Engineer: The target is the STAS/SEC14 domain-containing protein from unclassified Luteimonas, and the binder is a nanobody. The sequence shown may be one domain of a longer protein.

Target: MFNVIRVAPDRVDVEIGGRFDREAMAGLIDAFVEAADGIEGGTMLYRVRDVDLPTFGAVAVEFSRLPALLRAVRRFDRIAVIADALWIRSLAELEGLLMPGVEVRGFTPECAGDGQAWLRAR

Starting nanobody: QVQLVESGGGLVQAGGSLRLSCAASGSNFRILDVGWYRQAPGKQREVVATSNRYGIPQYADSVKGRFTISRDNDKNTVDLQMNNLKPEDTADYYCRALVITSNGRYNVYWGQGTQVTVSS

This is the structural model for those sequences.
């Protein structure tokens, strides 16, 4: 399942959890692209909670959606990734290094407050 | 919560026409993107026609010139006019809508589907 909320004119919050299949990924990307519309220099909180994590099969669904997704991500200056698993936080930060103009940082759920403060500080 | 209900399916001879309608109901929502998808037995669901938040339509190559999507934002309906139907158009047709609710939440909803059968 997923949850996408435009909580402010320049802020989008995303949460994923539970079983996450190809249809859920397609819906998430479409919802995110729409939620990001009109944002320039925004921030995003991206939380992974209690999830059977998406497989690499979800990446295959993203190829047809990839151009729109990349354009939407570039509307954000900072993305805080809240996840318990180190490898998720590390992959997110690596992907952020490949996207000029976007800073991505990982935080544990216990440090989610630090992530939110970092988003506000920009 | 939003519900989508399709109607207008049925059996038609090749060369005939059908008009599908999708009605969205719920409280405090607005439709952004909406479209018609279809699934033939044993095949993956595929896009047929979409209308984005600005009302700009897009069509699958296989239906261009034969199908027309239209939407009425006041009635929260999306119609698909299907002309010059062919046996290969036989499928279950589904309405899909991306909506925003008044709390700022974005969701995707699917209808239950309506069957279209085109006989030769």

Residue numbers simply count along each chain as shown, with no antibody numbering scheme. How does the starting design sit?

Analyst: It lies across two neighboring parts of the target: a strand running from F2 to R6, and helical residues between E23 and A35, with D37 in a loop just beyond. Most of the contact comes from the binder's CDR3. There, Y106 packs on the target's V4, A31, E34 and A35, and its backbone hydrogen-bonds with the backbone of V4. G104 makes a similar backbone pairing with R6. R105 hydrogen-bonds to N3 and packs on I5, L98 packs on D30, A31 and E34, and V108 packs on G27. R96 forms a salt bridge with D30, though the target's R65, also positive, is close by. Outside CDR3, L32 in CDR1 packs on E34, R53 in CDR2 forms salt bridges with E34 and D37, and the framework residue W110 packs on and hydrogen-bonds to E23.

Engineer: What kind of evidence is this?

Analyst: No laboratory measurement enters into it; the structures and the effects on binding are all computational predictions. Whether any of these designs really binds is unknown.

Engineer: Trial 1 is L32F, in CDR1. The leucine packs on the target's E34. Is the variant predicted to be a poorer binder than the reference, which for now is the starting design?

Analyst: Yes, a far poorer binder, by prediction. The reference stays as it is. The model finds no dependable placement for F32, so there are no new contacts to read. One possible reason is size: phenylalanine is bulkier than leucine and may not fit the same space beside E34.

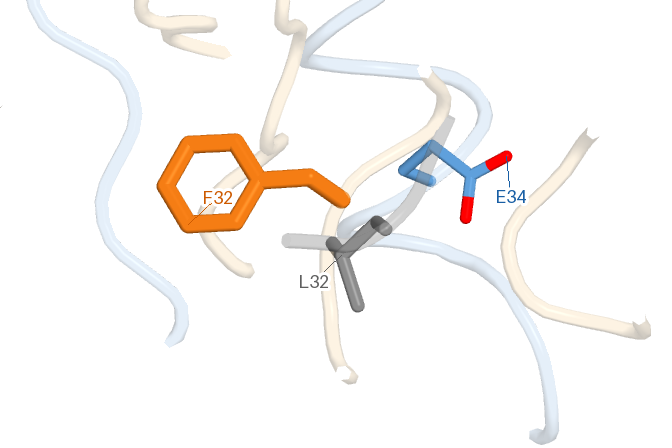
L32F laid onto the earlier design's pose, with the old side chain in gray, the new one in orange and the target's E34 in blue. Throughout, dashed lines are the polar contacts of just the one model drawn; the text counts only contacts that most of the models share.

Engineer: Trial 2 is V108Q, late in CDR3, where the valine packs on the target's G27. I'm curious whether this swap is expected to leave the target bound more firmly than the reference does.

Analyst: No, much less firmly, according to the prediction, and the reference is unchanged. No reliable pose emerges for Q108. Glutamine is polar where valine is greasy, so it probably gives up favorable packing against G27.

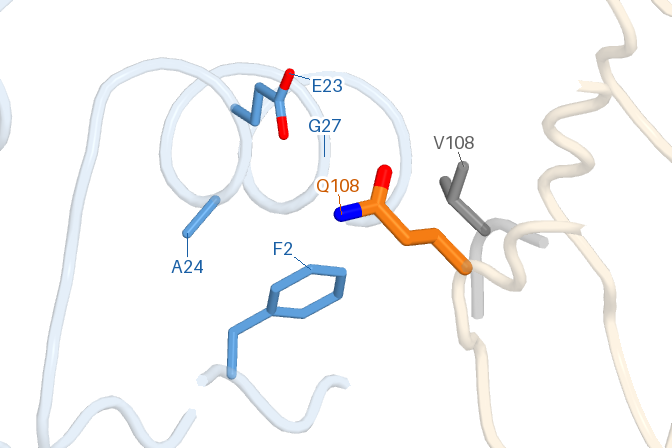
Close-up of V108Q with the target's F2, E23, A24 and G27.

Engineer: Trial 3 is Y106K. The tyrosine lies at the center of CDR3's contact, packing on V4, A31, E34 and A35 of the target, with its backbone paired to V4. Does lysine bring about stronger predicted binding?

Analyst: No, predicted binding weakens by a large margin, and the reference stands. The modelled interface is too uncertain to say where K106 goes. The likely cost is the tyrosine's broad aromatic ring, which a slim, charged chain cannot replace against V4 and the two alanines.

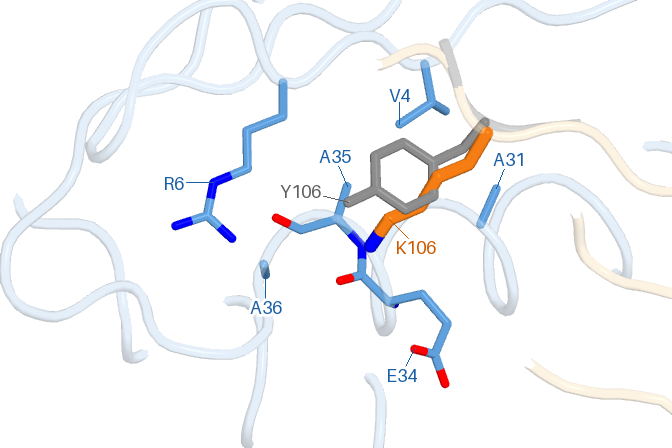
Y106K laid onto the earlier design's pose, with the target's V4, R6, A31, E34, A35 and A36.

Engineer: Trial 4 is G104D. The glycine has no side chain to offer, and its listed contact is the backbone hydrogen bond with the target's R6. Is the aspartate variant predicted to be a poorer binder?

Analyst: No, it is predicted to be a better one, so G104D is carried forward as the new reference. The backbone bond with R6 remains, and no new contact is listed, so the contacts themselves don't explain the gain. A plausible inference is that a polar side chain suits the space near R6 better than none at all.

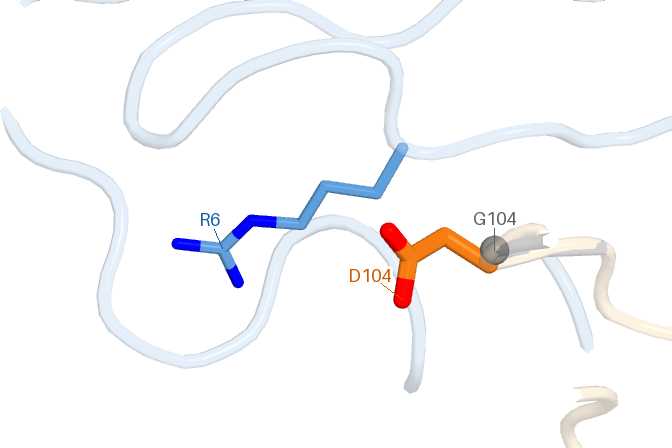
Close-up of G104D with the target's R6.

Engineer: Trial 5 returns to the central tyrosine with Y106T, now alongside D104. The tyrosine's contacts are the same as before: V4, A31, E34 and A35, plus the backbone pairing. Is the target expected to be held more firmly?

Analyst: No, far less firmly in the prediction, and the reference keeps its tyrosine. Again the model settles on no trustworthy pose. Threonine is much smaller than tyrosine and has no ring, so it probably leaves much of that surface uncovered.

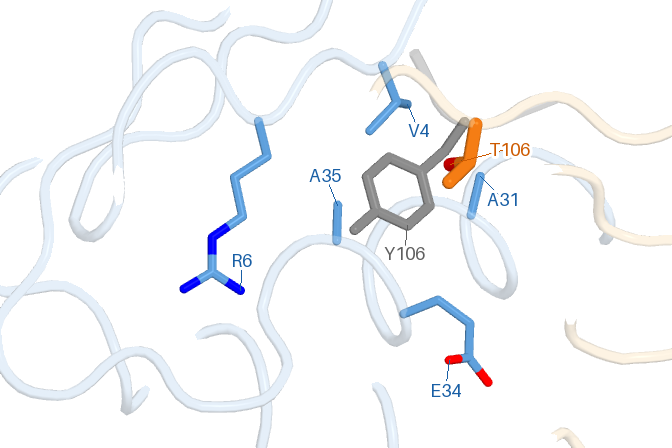
Y106T laid onto the earlier design's pose, with the target's V4, R6, A31, E34 and A35.

Engineer: Trial 6 is D104N, which changes the aspartate just adopted. D104 holds the backbone hydrogen bond with R6. Does removing its negative charge give stronger predicted binding?

Analyst: Yes, the prediction is for stronger binding, and N104 joins the reference. The backbone bond persists, and the asparagine also packs on R6. That added packing may account for the gain. It also suggests that a negative charge facing the target's arginine isn't essential here; an uncharged polar side chain serves at least as well in the model.

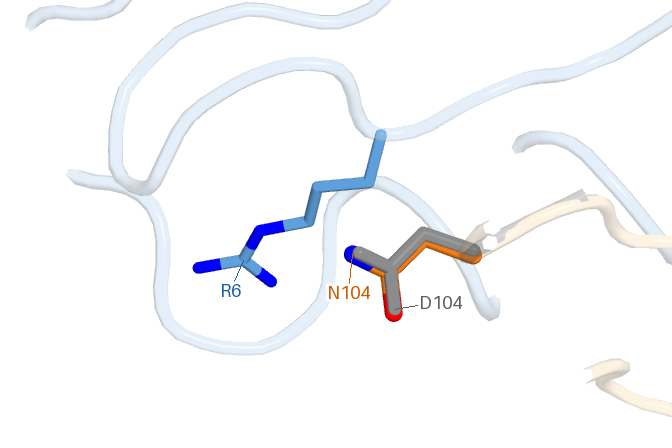
Close-up of D104N with the target's R6.

Engineer: Trial 7 is R96S, at the start of CDR3. The arginine forms a salt bridge with the target's D30 but has the like-charged R65 nearby. Is the serine variant predicted to bind more poorly?

Analyst: Yes, much more poorly, so R96 stays in the reference. S96 has no confidently modelled contacts. Serine carries no charge and cannot form the salt bridge with D30. The result suggests that this attraction matters more than any relief from R65's repulsion.

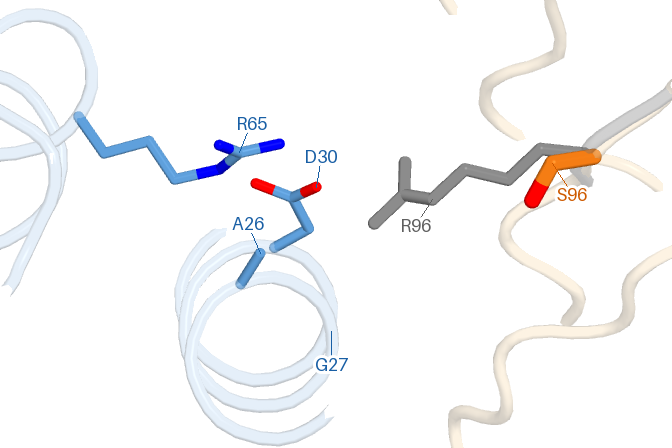
R96S laid onto the earlier design's pose, with the target's A26, G27, D30 and R65.

Engineer: Trial 8 is Y106W, which keeps an aromatic residue against V4, A31, E34 and A35. Does the model expect the target to be bound more firmly?

Analyst: No, much less firmly, and the reference holds. Here the pose is readable: W106 keeps the backbone pairing with V4 and all of the tyrosine's packing, and adds contact with R6. The contacts therefore don't explain the loss. Tryptophan's greater bulk may carry a cost that the contacts don't show.

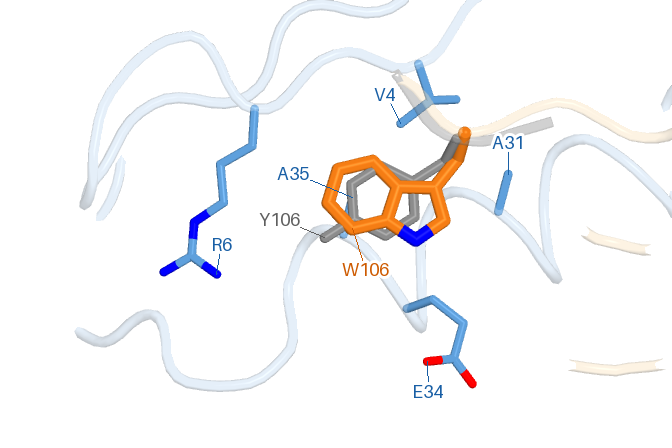
Close-up of Y106W with the target's V4, R6, A31, E34 and A35.

Engineer: Trial 9 makes two swaps together, N104V/N107F. N104 packs on R6 and pairs with it through the backbone, while N107 makes only slight contact with the target's F2. Does the pair bring about stronger predicted binding?

Analyst: No, predicted binding weakens greatly, and neither swap is kept. V104 retains the backbone bond with R6 but packs on I5 instead of R6, and F107 has no lasting contact with the target. Losing the polar side chain beside R6 may contribute, but the two changes came together, so the blame can't be divided between them.

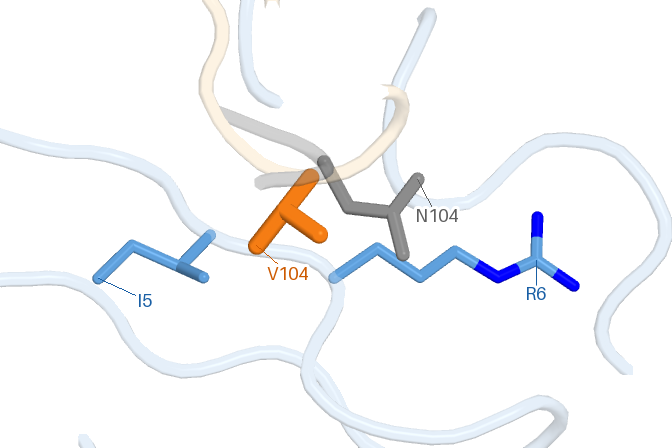
Close-up of N104V with the target's I5 and R6.

Engineer: Trial 10 is L98F in CDR3. The leucine packs on the target's D30, A31 and E34. Is the phenylalanine variant predicted to be a poorer binder than the reference?

Analyst: Yes, a far poorer one, so L98 remains. The model gives no firm position for F98. Phenylalanine is also hydrophobic, so greasiness alone evidently isn't enough; its larger ring may be too big for the space leucine fills.

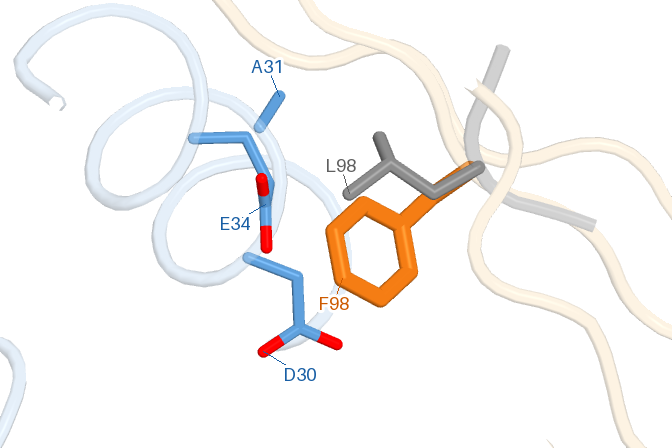
L98F laid onto the earlier design's pose, with the target's D30, A31 and E34.

Engineer: Trial 11 is Y106L, replacing the ring with a smaller hydrophobic side chain. The tyrosine still packs on V4, A31, E34 and A35. Would leucine be expected to hold the target more firmly?

Analyst: No, much less firmly by prediction, and the reference is unchanged. L106 keeps the backbone pairing and packs on the same four residues, while the side chain of N104 gains a hydrogen bond to R6's backbone. The listed contacts don't account for so large a drop. Leucine does lack tyrosine's aromatic ring and hydroxyl group, and that loss may matter.

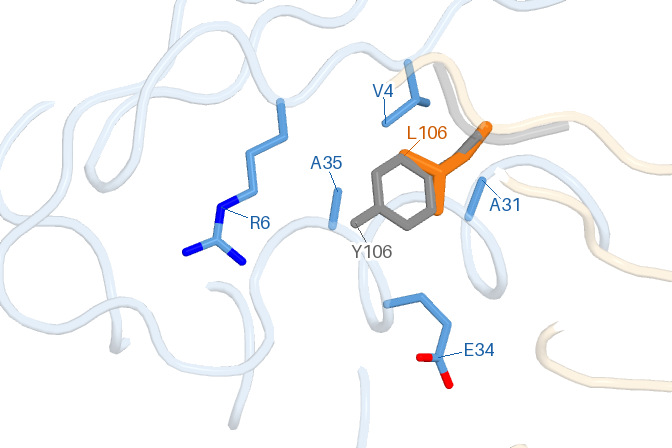
Close-up of Y106L with the target's V4, R6, A31, E34 and A35.

Engineer: Trial 12 is V108N, another polar residue where valine packs on G27. Does it produce stronger predicted binding?

Analyst: No, binding is predicted to weaken sharply, and V108 stays. No pose is clear enough to give contacts for N108. As with glutamine, the likely problem is polarity in a place that favors a small hydrophobic side chain.

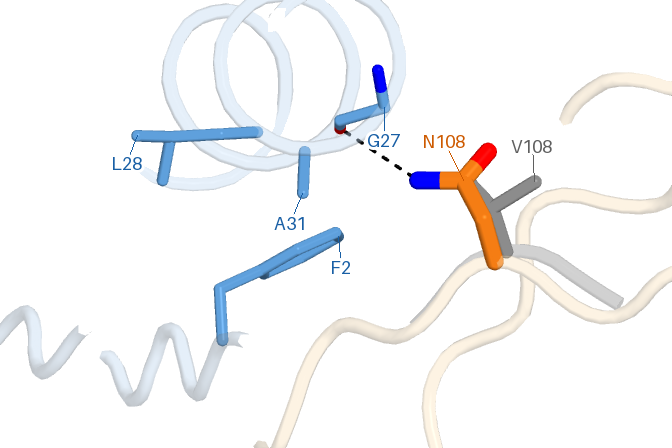
Close-up of V108N with the target's F2, G27, L28 and A31.

Engineer: Trial 13 is R53V in CDR2. The arginine forms salt bridges with the target's E34 and D37. Is the valine variant a poorer binder in the predictions?

Analyst: Yes, far poorer, so the reference keeps R53. V53 cannot be placed with confidence. Valine has no charge with which to answer two acidic residues, and the loss of those salt bridges is the likeliest reason.

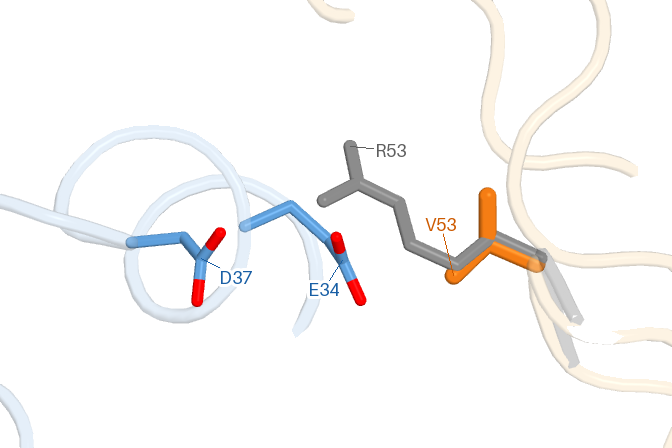
R53V laid onto the earlier design's pose, with the target's E34 and D37.

Engineer: Trial 14 pairs D33N in CDR1 with P57L in CDR2. D33 places a negative charge near the target's E34, which is also negative; P57 has no lasting contact with the target. I'd like to know whether the pair is expected to leave the target bound more firmly.

Analyst: Yes, more firmly, by prediction, and both swaps enter the reference. N33 now hydrogen-bonds to E34, while L57 still has no stable contact. Nearby, R53's side chain gains a hydrogen bond to E34's backbone and Y54 gains one to D37, though L32 no longer packs on E34. Replacing a repelling charge with a neutral polar group fits the improvement, but the swaps came together, so P57L's share is unknown.

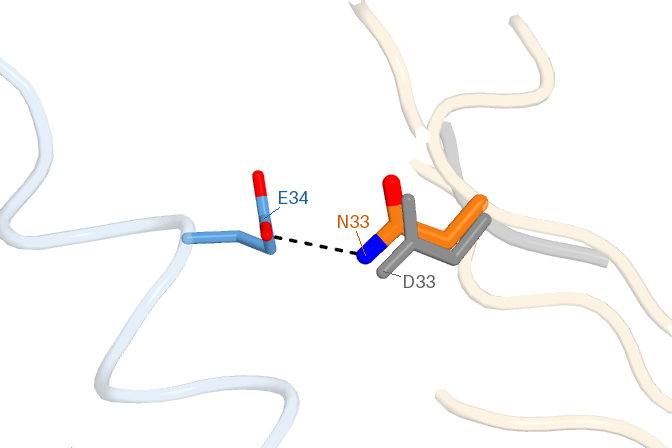
Close-up of D33N with the target's E34.

Engineer: Trial 15 is V108R, on the reference that now includes N33, L57 and N104. The valine still packs on G27. Does arginine bring about stronger predicted binding?

Analyst: No, predicted binding falls steeply, and the reference remains. R108 has no well-defined place in the model. Arginine is long, charged and polar, so it probably suits the spot beside G27 poorly.

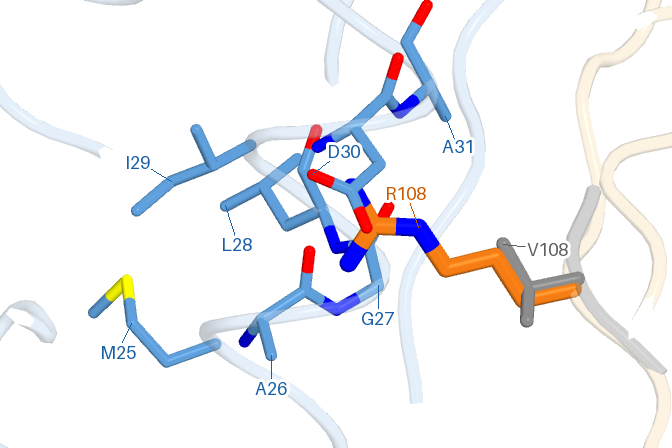
V108R laid onto the earlier design's pose, with the target's M25, A26, G27, L28, I29, D30 and A31.

Engineer: Trial 16 tries Y106L again, this time on the updated reference. The tyrosine's contacts with V4, A31, E34 and A35 are unchanged. Is the variant predicted to be a poorer binder?

Analyst: Yes, a poorer binder, though the predicted loss is not described as large this time. L106 keeps the backbone pairing and its packing on A31, E34 and A35, but no longer packs on V4. Elsewhere, R53 loses its hydrogen bond to E34's backbone and L98 its packing on D30. The smaller, non-aromatic side chain probably fills this site less well.

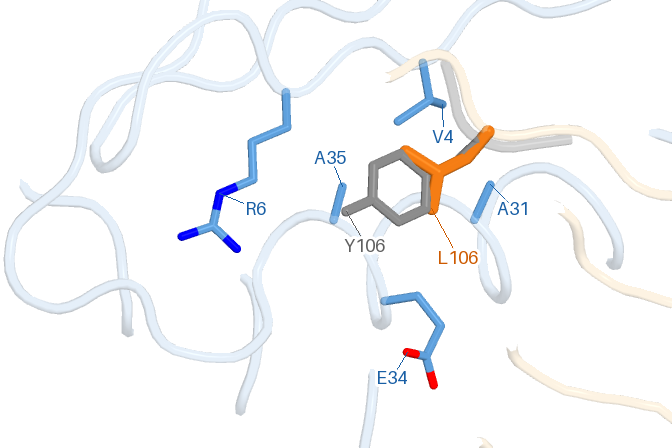
Close-up of Y106L on the updated reference, with the target's V4, R6, A31, E34 and A35.

Engineer: Which design stands as the overall best?

Analyst: The reference from trial 14, which differs from the start by D33N, P57L and G104N. It is predicted to bind far better than the starting design, and its modelled interface is confident.

Final nanobody: QVQLVESGGGLVQAGGSLRLSCAASGSNFRILNVGWYRQAPGKQREVVATSNRYGILQYADSVKGRFTISRDNDKNTVDLQMNNLKPEDTADYYCRALVITSNNRYNVYWGQGTQVTVSS

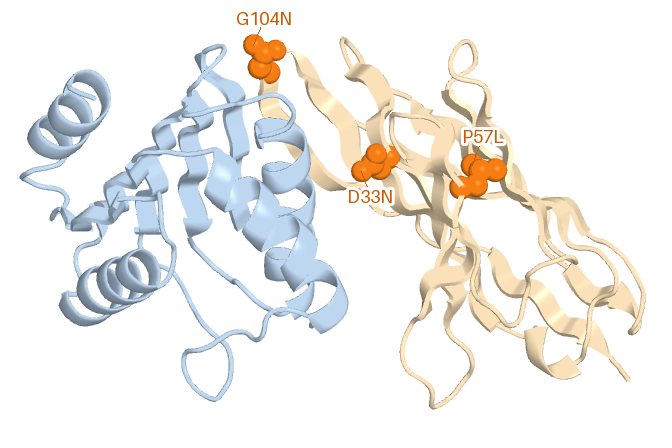
The whole final complex, with the target in pale blue, the binder in pale orange, and the side chains that differ from the start as orange spheres.

Engineer: So what does this target want from a binder?

Analyst: The predictions favor positive charge opposite the target's acidic residues: R53 facing E34 and D37, and R96 facing D30. Replacing either arginine with an uncharged residue is costly in the model. Beside E34, a neutral polar residue at 33 looks preferable to a negative one, though that rests on a trial in which P57L changed too.

At the center, position 106 favors tyrosine. Lysine, threonine, leucine and tryptophan all fare worse, so neither hydrophobicity nor an aromatic ring is enough by itself. The tryptophan result is also a warning that a longer list of contacts need not mean stronger predicted binding.

Position 108 favors valine beside G27, and polar or charged replacements are best avoided; no other hydrophobic residue is tested there. Position 98 favors leucine over phenylalanine. So does position 32, although L32's packing on E34 is absent from the final design, so that contact is not indispensable.

At 104, next to R6, a polar side chain is favored over glycine, and asparagine over aspartate. Valine looks unpromising, but it is tried only together with N107F. R105 and W110 also contact the target, through N3 and I5 and through E23, but neither is varied, so what those positions require remains open.